# Nanobody variants against EEF1A lysine methyltransferase 4

The target is EEF1A lysine methyltransferase 4.

Target sequence: MNGTLEIPKDNSRYSDVAYWDARYRQEATYDWLVPYENYAFLLRKHVRQSDRILMLGCGNSPLSELMFRDGFRNVENIDYSAVVIDNMASHCDHCSQMKWHVMDATQLHFPDSSFDVVIEKATLDAMMVRERDPWNLSEATQLQVDLVLREVSRVLRDGGRFVSITFSQPHFRGPLYAKPDFRWSLETHEFGENFHYFYYLMTKGQTLRPEAVFTYRPPVVRRRSHPSRSSESEGEDFLLKISTS

Starting nanobody: EVQLLESGGGEVQPGGSLRLSCAASGFTEPVFFTSWYRQAPGKQREWVSTITYDGNTNYAESVKGRFTISRDNAKNTLYLQMSSLRAEDTAVYYCATATDFGGMPVDVSAYTYWGQGTLVTVKP

Predicted structure:
Amino acid sequence: MNGTLEIPKDNSRYSDVAYWDARYRQEATYDWLVPYENYAFLLRKHVRQSDRILMLGCGNSPLSELMFRDGFRNVENIDYSAVVIDNMASHCDHCSQMKWHVMDATQLHFPDSSFDVVIEKATLDAMMVRERDPWNLSEATQLQVDLVLREVSRVLRDGGRFVSITFSQPHFRGPLYAKPDFRWSLETHEFGENFHYFYYLMTKGQTLRPEAVFTYRPPVVRRRSHPSRSSESEGEDFLLKISTS
Amino acid sequence: EVQLLESGGGEVQPGGSLRLSCAASGFTEPVFFTSWYRQAPGKQREWVSTITYDGNTNYAESVKGRFTISRDNAKNTLYLQMSSLRAEDTAVYYCATATDFGGMPVDVSAYTYWGQGTLVTVKP
Repeated sequence: MNGTLEIPKDNSRYSDVAYWDARYRQEATYDWLVPYENYAFLLRKHVRQSDRILMLGCGNSPLSELMFRDGFRNVENIDYSAVVIDNMASHCDHCSQMKWHVMDATQLHFPDSSFDVVIEKATLDAMMVRERDPWNLSEATQLQVDLVLREVSRVLRDGGRFVSITFSQPHFRGPLYAKPDFRWSLETHEFGENFHYFYYLMTKGQTLRPEAVFTYRPPVVRRRSHPSRSSESEGEDFLLKISTS
Repeated sequence: EVQLLESGGGEVQPGGSLRLSCAASGFTEPVFFTSWYRQAPGKQREWVSTITYDGNTNYAESVKGRFTISRDNAKNTLYLQMSSLRAEDTAVYYCATATDFGGMPVDVSAYTYWGQGTLVTVKP
């Protein structure tokens, strides 16, 4: 029944470096989620060609190369898979200004305030895909996501921007992004014709609107599906306010 | 062994309703998104609807407002509630599962597993 792909028997292995290394040995490049042309107009509004850009969790996506061809030359790519970094550096050798680093996004080896823009596409989704209840992330996953976001905020200059591209809805992403400690605003843009995707924009140093502020919630294990949880209607109302752009 | 088993197909009159089910078993990994596709006689498979790991639902324009995708994680079952059925909805309906982020939900190549299908016939 399965084609050429081998499916792992152990769900705990999706965030395992060895698992991702094996996957990347089988694939050259792959355009995760949605092609660049579908959201390039948003990136052109928010990213200048002179900006120093960090591509967070680059994987084997052609996004950085497509941005390079679109005039965004100062791109640094990180992923924790040495396999994918080696493959992509070789694939993109004609883009010699781009840099490729094996690096853990929870501990970035860059100075404070050193980037104008940080971009991620589907990296946070990959970190959370093991969660069976997205309303109640495990404590370990919440800590990992929070560590990544704290590092993103730290390396962004004042006025710098974090761009997050995903199919994950604002009522799930709002609580992760809209924290006063990160010292950024939150905007939500929706795009796509047949399948809607979201483009989240966080601008460092801008005030997070009071209606967007979230109280950090500890993890709670639940076995219900979303989104019809009445006990969370206040949180959902808050998320609905921040989902309008 | 991963299995997807569709059920609930049948014959209906125009304007009628059906609820399709897709029972999933044998998965050892999280599912990124699950979709319904359909294939009318002599046509290519076309995307109908997707639900993602976080519950985001999307619909083809031709079914929006008439079809509702949902799932029950406790039962590992995907549903498609179809209402206001039309003759052009006649097709074999398939459920499909993506076990990574390897493509767009509207692209058949994104899917790791497919069911055998269940036939829906809307009488002219």

All structures and binding outcomes here are computed, not measured.

## Trial 1: N56G/F101L

In the starting design, our first incumbent, CDR2's Asn56 hydrogen-bonds to the backbone of target Phe167 and rests against Gln169. CDR3's Phe101 contacts target Trp32, Leu33, Asp125 and Phe167. With the incumbent as the baseline, N56G/F101L greatly raises predicted affinity, and both edits carry forward.

Gly56 makes little contact. Leu101 keeps the three hydrophobic partners, leaves target Asp125 and forms a backbone-to-backbone hydrogen bond with target Leu33 as the pose shifts. Leucine may fit this patch better, although either edit could supply the gain.

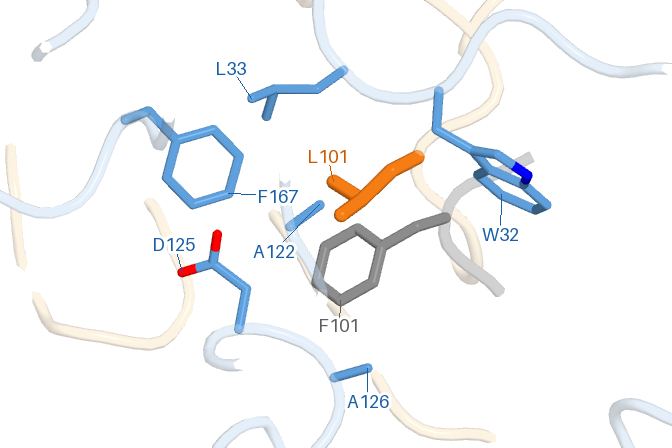
F101L (old side chain gray, new orange) among target residues in blue, including Trp32, Leu33 and Phe167. Here and below, any dashes link polar atoms that lie close in one sampled model; the discussion ignores those that don't recur across predictions.

## Trial 2: T52S/Y53P

In CDR2, Thr52 touches target Phe167, while Tyr53 hydrogen-bonds to target Asp125 and lies against Met128, Val129 and Phe167. In the presence of T52S/Y53P, predicted binding appears sharply diminished.

No reliable pose emerges. Proline removes both ring and hydroxyl and constrains the backbone, which plausibly costs more than serine's missing methyl.

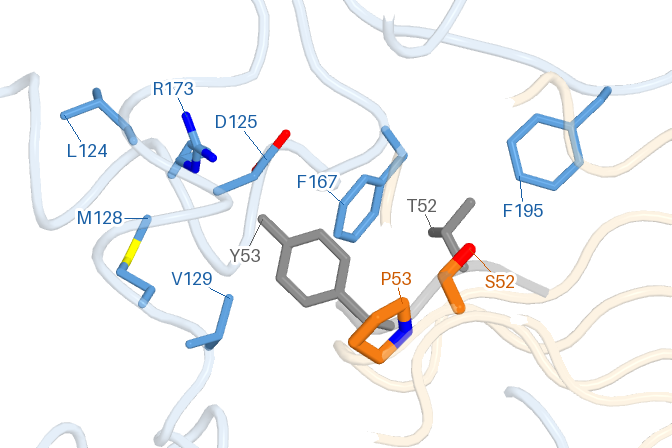
T52S/Y53P with target Asp125, Met128, Val129 and Phe167.

## Trial 3: G102N/G103I

CDR3's Gly102 grazes target Tyr30, Asp31 and Trp32, and its neighbor Gly103 grazes target Leu33. Versus the incumbent, this variant is predicted to be the weaker binder.

Asn102 settles against target Tyr30 and Trp32, but Ile103 adds little. Binder Asp100 leaves target Trp32, and binder Thr28 loses its backbone hydrogen bond to target Arg130. Replacing both glycines may restrict the loop's shape.

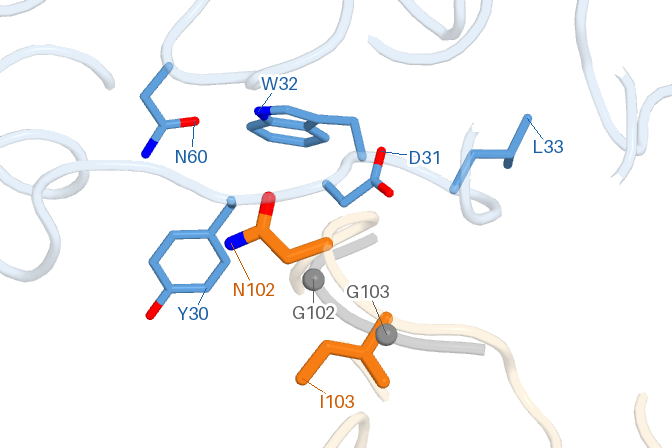
G102N/G103I with target Tyr30, Asp31, Trp32 and Leu33.

## Trial 4: G55P/D100N

Gly55 in CDR2 only brushes target Leu239. Asp100 in CDR3 forms a salt bridge with target Arg23 and contacts Tyr30 and Trp32. Taking the incumbent as the baseline, G55P/D100N lowers computed affinity.

Pro55 reaches target Pro134 and Phe172, but Asn100 is left with only glancing contacts. Binder Thr28 and Asn73 also lose hydrogen bonds. Removing the charge, stiffening CDR2 or both may outweigh the new packing.

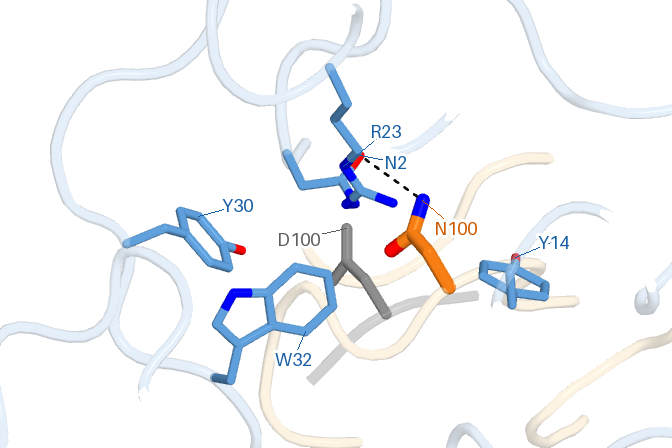
D100N with target Tyr14, Arg23, Tyr30 and Trp32.

## Trial 5: T28W/G103Y

Thr28 in CDR1 bonds to target Arg130 through its backbone, while Gly103 hardly meets target Leu33. With T28W/G103Y present, modelled binding appears diminished.

Trp28 finds no stable partner. Tyr103 meets target Tyr30, but binder Asp100 stops packing against target Arg23 and Trp32. The added bulk may shift the pose at the expense of existing contacts.

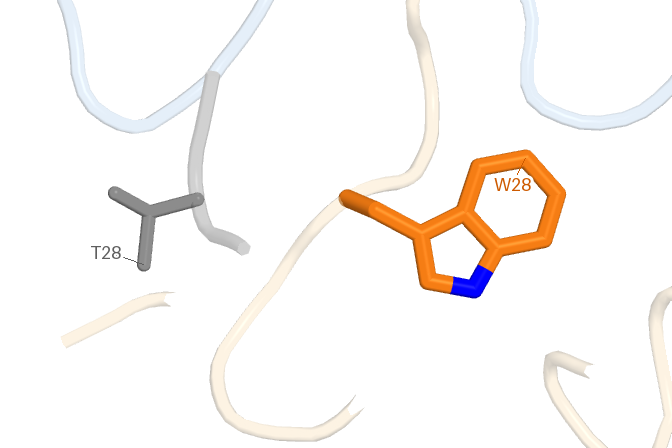
T28W, with the old binder laid onto the new pose and no target residue near enough to draw.

## Trial 6: E29I/D54F

CDR1's Glu29 skims target Tyr19 and Arg130. CDR2's Asp54 hydrogen-bonds to target Ser168 and touches Phe172. Versus the incumbent, the E29I/D54F variant is expected to be much the weaker binder.

The complex cannot be modelled with confidence. Phenylalanine's side chain cannot replace aspartate's hydrogen bond, making D54F the likelier cause.

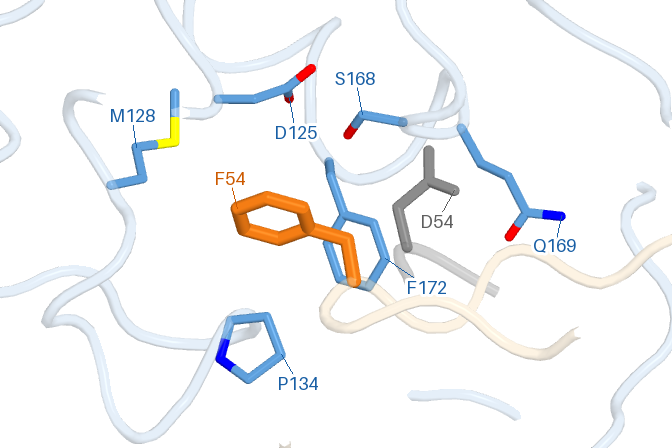
D54F with target Ser168, Gln169 and Phe172.

## Trial 7: Y53F/V106T

Binder Tyr53 hydrogen-bonds to Asp125 on a target helix, and CDR3's Val106 lightly touches target Phe195. Against the incumbent baseline, Y53F/V106T greatly lowers predicted affinity.

Phe53 retains target Val129 and Phe167 but loses Asp125 and Met128, and Thr106 has no lasting contact. The tyrosine hydroxyl probably matters because it gives the target's carboxylate a partner in otherwise greasy surroundings.

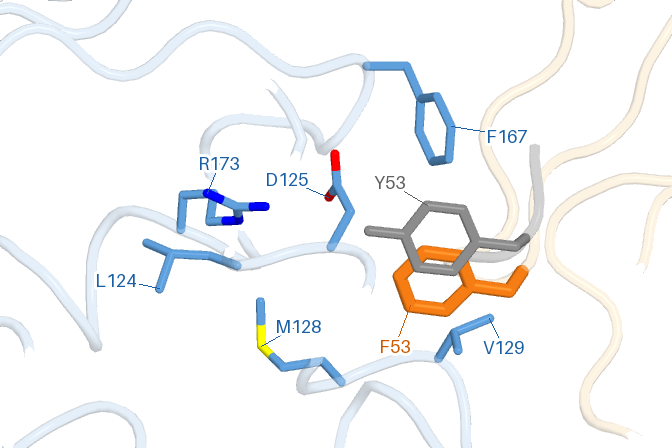
Y53F with target Asp125, Met128, Val129 and Phe167.

## Trial 8: P30D/V31I/Y53F

In CDR1, Pro30 rests on target Val129 and Arg130, and Val31 just reaches that same valine. Tyr53 supplies the hydrogen bond to target Asp125. In the presence of these three edits, computed binding appears strongly diminished.

Asp30 gains a salt bridge with target Arg130, while Ile31 stays peripheral. Phe53 keeps all of tyrosine's packing partners without the hydrogen bond, again suggesting that the ring alone is insufficient.

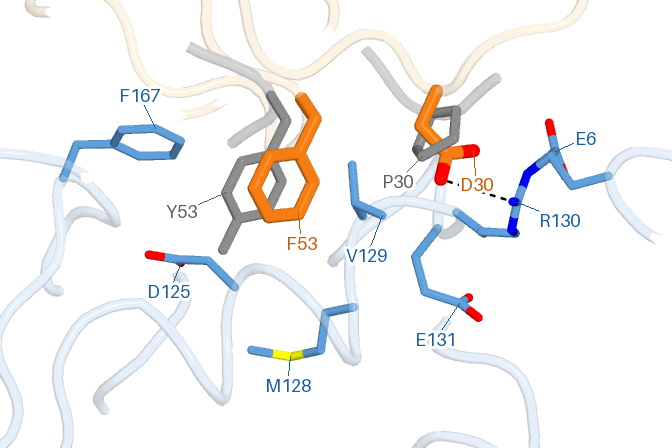
P30D/Y53F with target Asp125, Val129, Arg130 and Phe167.

## Trial 9: P30D/V31I/G102K

Binder Pro30 and Val31 sit by target Val129, and Gly102 makes only faint contact around target Tyr30. Versus the incumbent, this variant is predicted to be the stronger binder, and all three edits carry forward.

Asp30 contacts target Tyr14, Val129 and Arg130, while Ile31 remains marginal. Lys102 lies against target Tyr30 and Trp32, makes a backbone hydrogen bond to that tyrosine and forms a salt bridge with target Glu27. These gains may outweigh repulsion from nearby target Arg23.

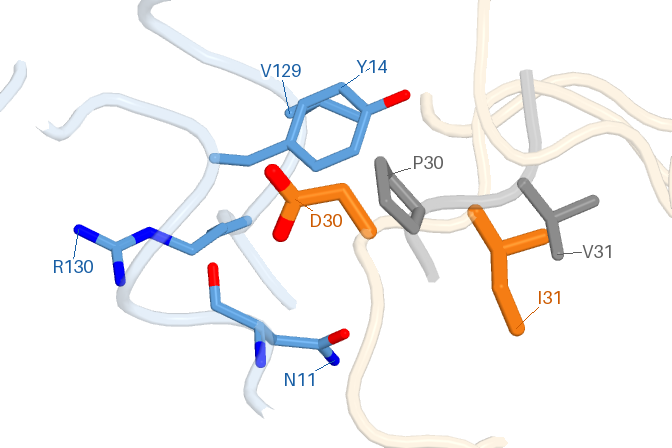
P30D/V31I with target Asn11, Tyr14, Val129 and Arg130.

## Trial 10: D30P/I31V

These edits restore the original CDR1, replacing Asp30, which touches target Tyr14, Val129 and Arg130, and the scarcely engaged Ile31. With the incumbent as the baseline, D30P/I31V keeps predicted affinity about level. The incumbent stays, with Asp30 and Ile31.

Pro30 holds target Val129 and Arg130 but not Tyr14. Since undoing both edits changes little, G102K probably explains the gain in trial 9, and Y53F the loss in trial 8.

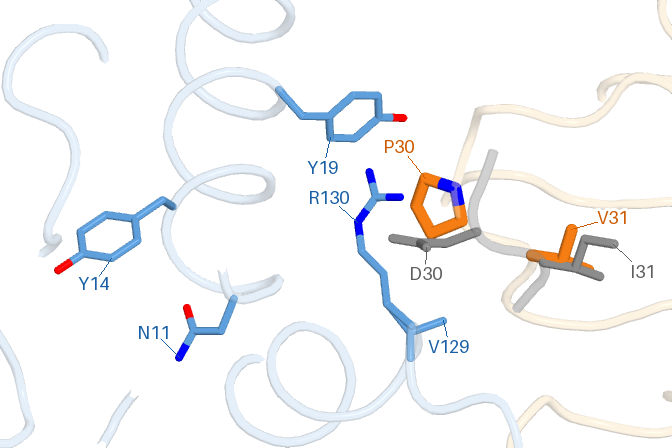
D30P/I31V with target Tyr14, Val129 and Arg130.

## Trial 11: F33V/T99I

Phe33 in CDR1 leans on target Phe167, and the backbone of CDR3's Thr99 hydrogen-bonds to target Tyr14. With F33V/T99I present, predicted binding appears greatly diminished.

There is no dependable pose to inspect. Valine may be too short to reach target Phe167, or isoleucine may disturb CDR3.

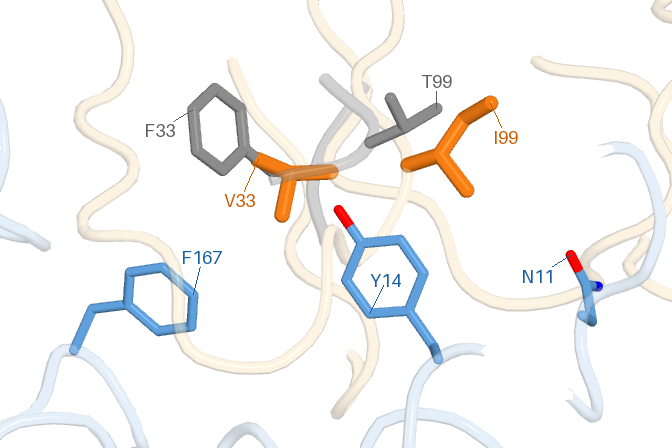
F33V/T99I laid onto the earlier design's pose, with target Asn11, Tyr14 and Phe167.

## Trial 12: Y53F/K102R

Binder Tyr53 bonds to target Asp125, and Lys102 pairs with target Glu27. Versus the incumbent, the Y53F/K102R variant is expected to bind more weakly.

Arg102 preserves lysine's favorable contacts, and Phe53 preserves tyrosine's packing. The missing hydroxyl is again the likeliest explanation, although Y53F is not tested alone.

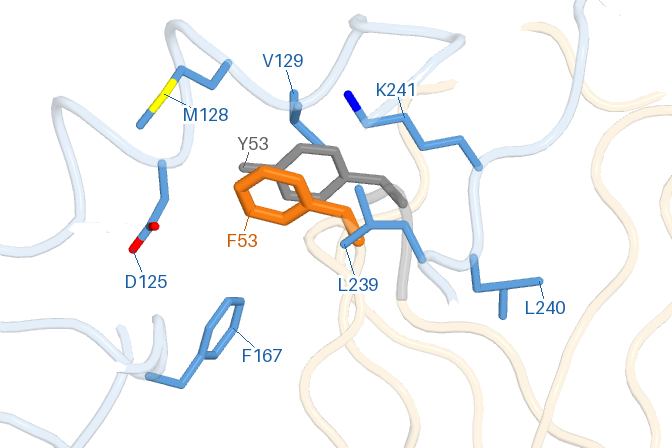
Y53F with target Asp125, Met128, Val129 and Phe167.

## Trial 13: T57H/L101T

CDR2's Thr57 brushes target Gln169, while Leu101 nestles among target Trp32, Leu33 and Phe167. Relative to the incumbent, T57H/L101T greatly lowers computed affinity.

The variant's placement is uncertain. Threonine is shorter and more polar than leucine, so it probably fills this hydrophobic patch poorly, though His57 may contribute too.

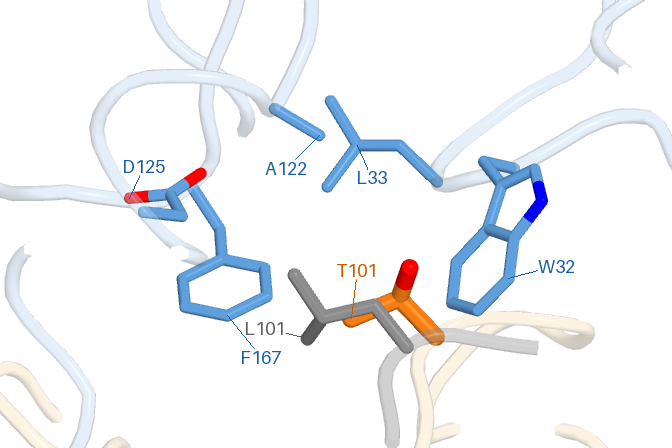
L101T with target Trp32, Leu33 and Phe167.

## Trial 14: E29L/N58T

Binder Glu29 now touches target Ile7. Asn58 in CDR2 lies against target Phe195 and hydrogen-bonds to the backbone of His196. In the presence of E29L/N58T, modelled binding appears severely diminished.

No trustworthy pose results. Threonine may not reach the target backbone as asparagine does. However, both variants that replace Glu29 fare badly, so its loss could also matter.

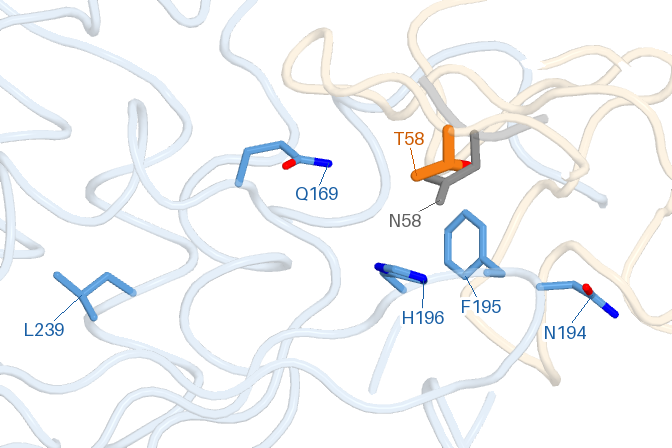
N58T with target Asn194, Phe195 and His196.

## Trial 15: D30P/V106T

Binder Asp30 contacts target Tyr14, Val129 and Arg130, and Val106 grazes target Phe195. Versus the incumbent, the D30P/V106T variant is predicted to be the stronger binder, and both edits are kept.

Pro30 rests on target Val129 and Arg130, and Thr106 remains at the edge of target Phe195. The pose shifts, but these contacts do not explain the gain.

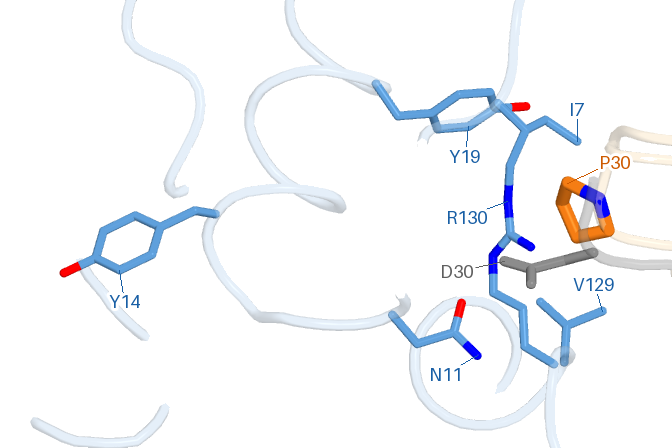
D30P with target Tyr14, Val129 and Arg130.

## The resulting design

The trial 15 variant is the best overall and is predicted to bind far better than the start. It carries V31I/N56G/F101L/G102K/V106T, with position 30 back at proline.

Final nanobody: EVQLLESGGGEVQPGGSLRLSCAASGFTEPIFFTSWYRQAPGKQREWVSTITYDGGTNYAESVKGRFTISRDNAKNTLYLQMSSLRAEDTAVYYCATATDLKGMPTDVSAYTYWGQGTLVTVKP

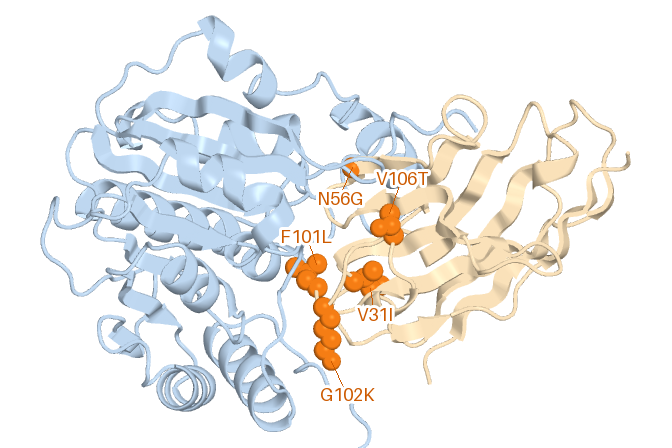
The final complex, with the target pale blue, the binder pale orange and side chains that differ from the start as orange spheres.

## What this target wants

The predictions favor hydrophobic packing around target Phe167, supplied by binder Phe33, Thr52, Tyr53 and Leu101. At position 53 they favor tyrosine, whose hydroxyl reaches target Asp125. At 101 they favor leucine, tested together with glycine at 56.

Short polar side chains appear to secure CDR2: Asp54 bonds to target Ser168 and Gln169, and Asn58 to target His196. Binder Thr50, Thr52, Asn58 and Pro105 also surround target Phe195. Lysine is favored at 102, although the final model keeps its packing against target Tyr30 without the salt bridge, so charge may not be the whole reason. Binder position 30 accepts proline or aspartate.

The predictions disfavor variants that remove the Tyr53 hydroxyl, shrink Phe33 or Leu101, replace Glu29, Asp54, Asn58 or Asp100, or add bulk at Gly103. Each of those edits comes with another, so the blame on any single position remains an inference.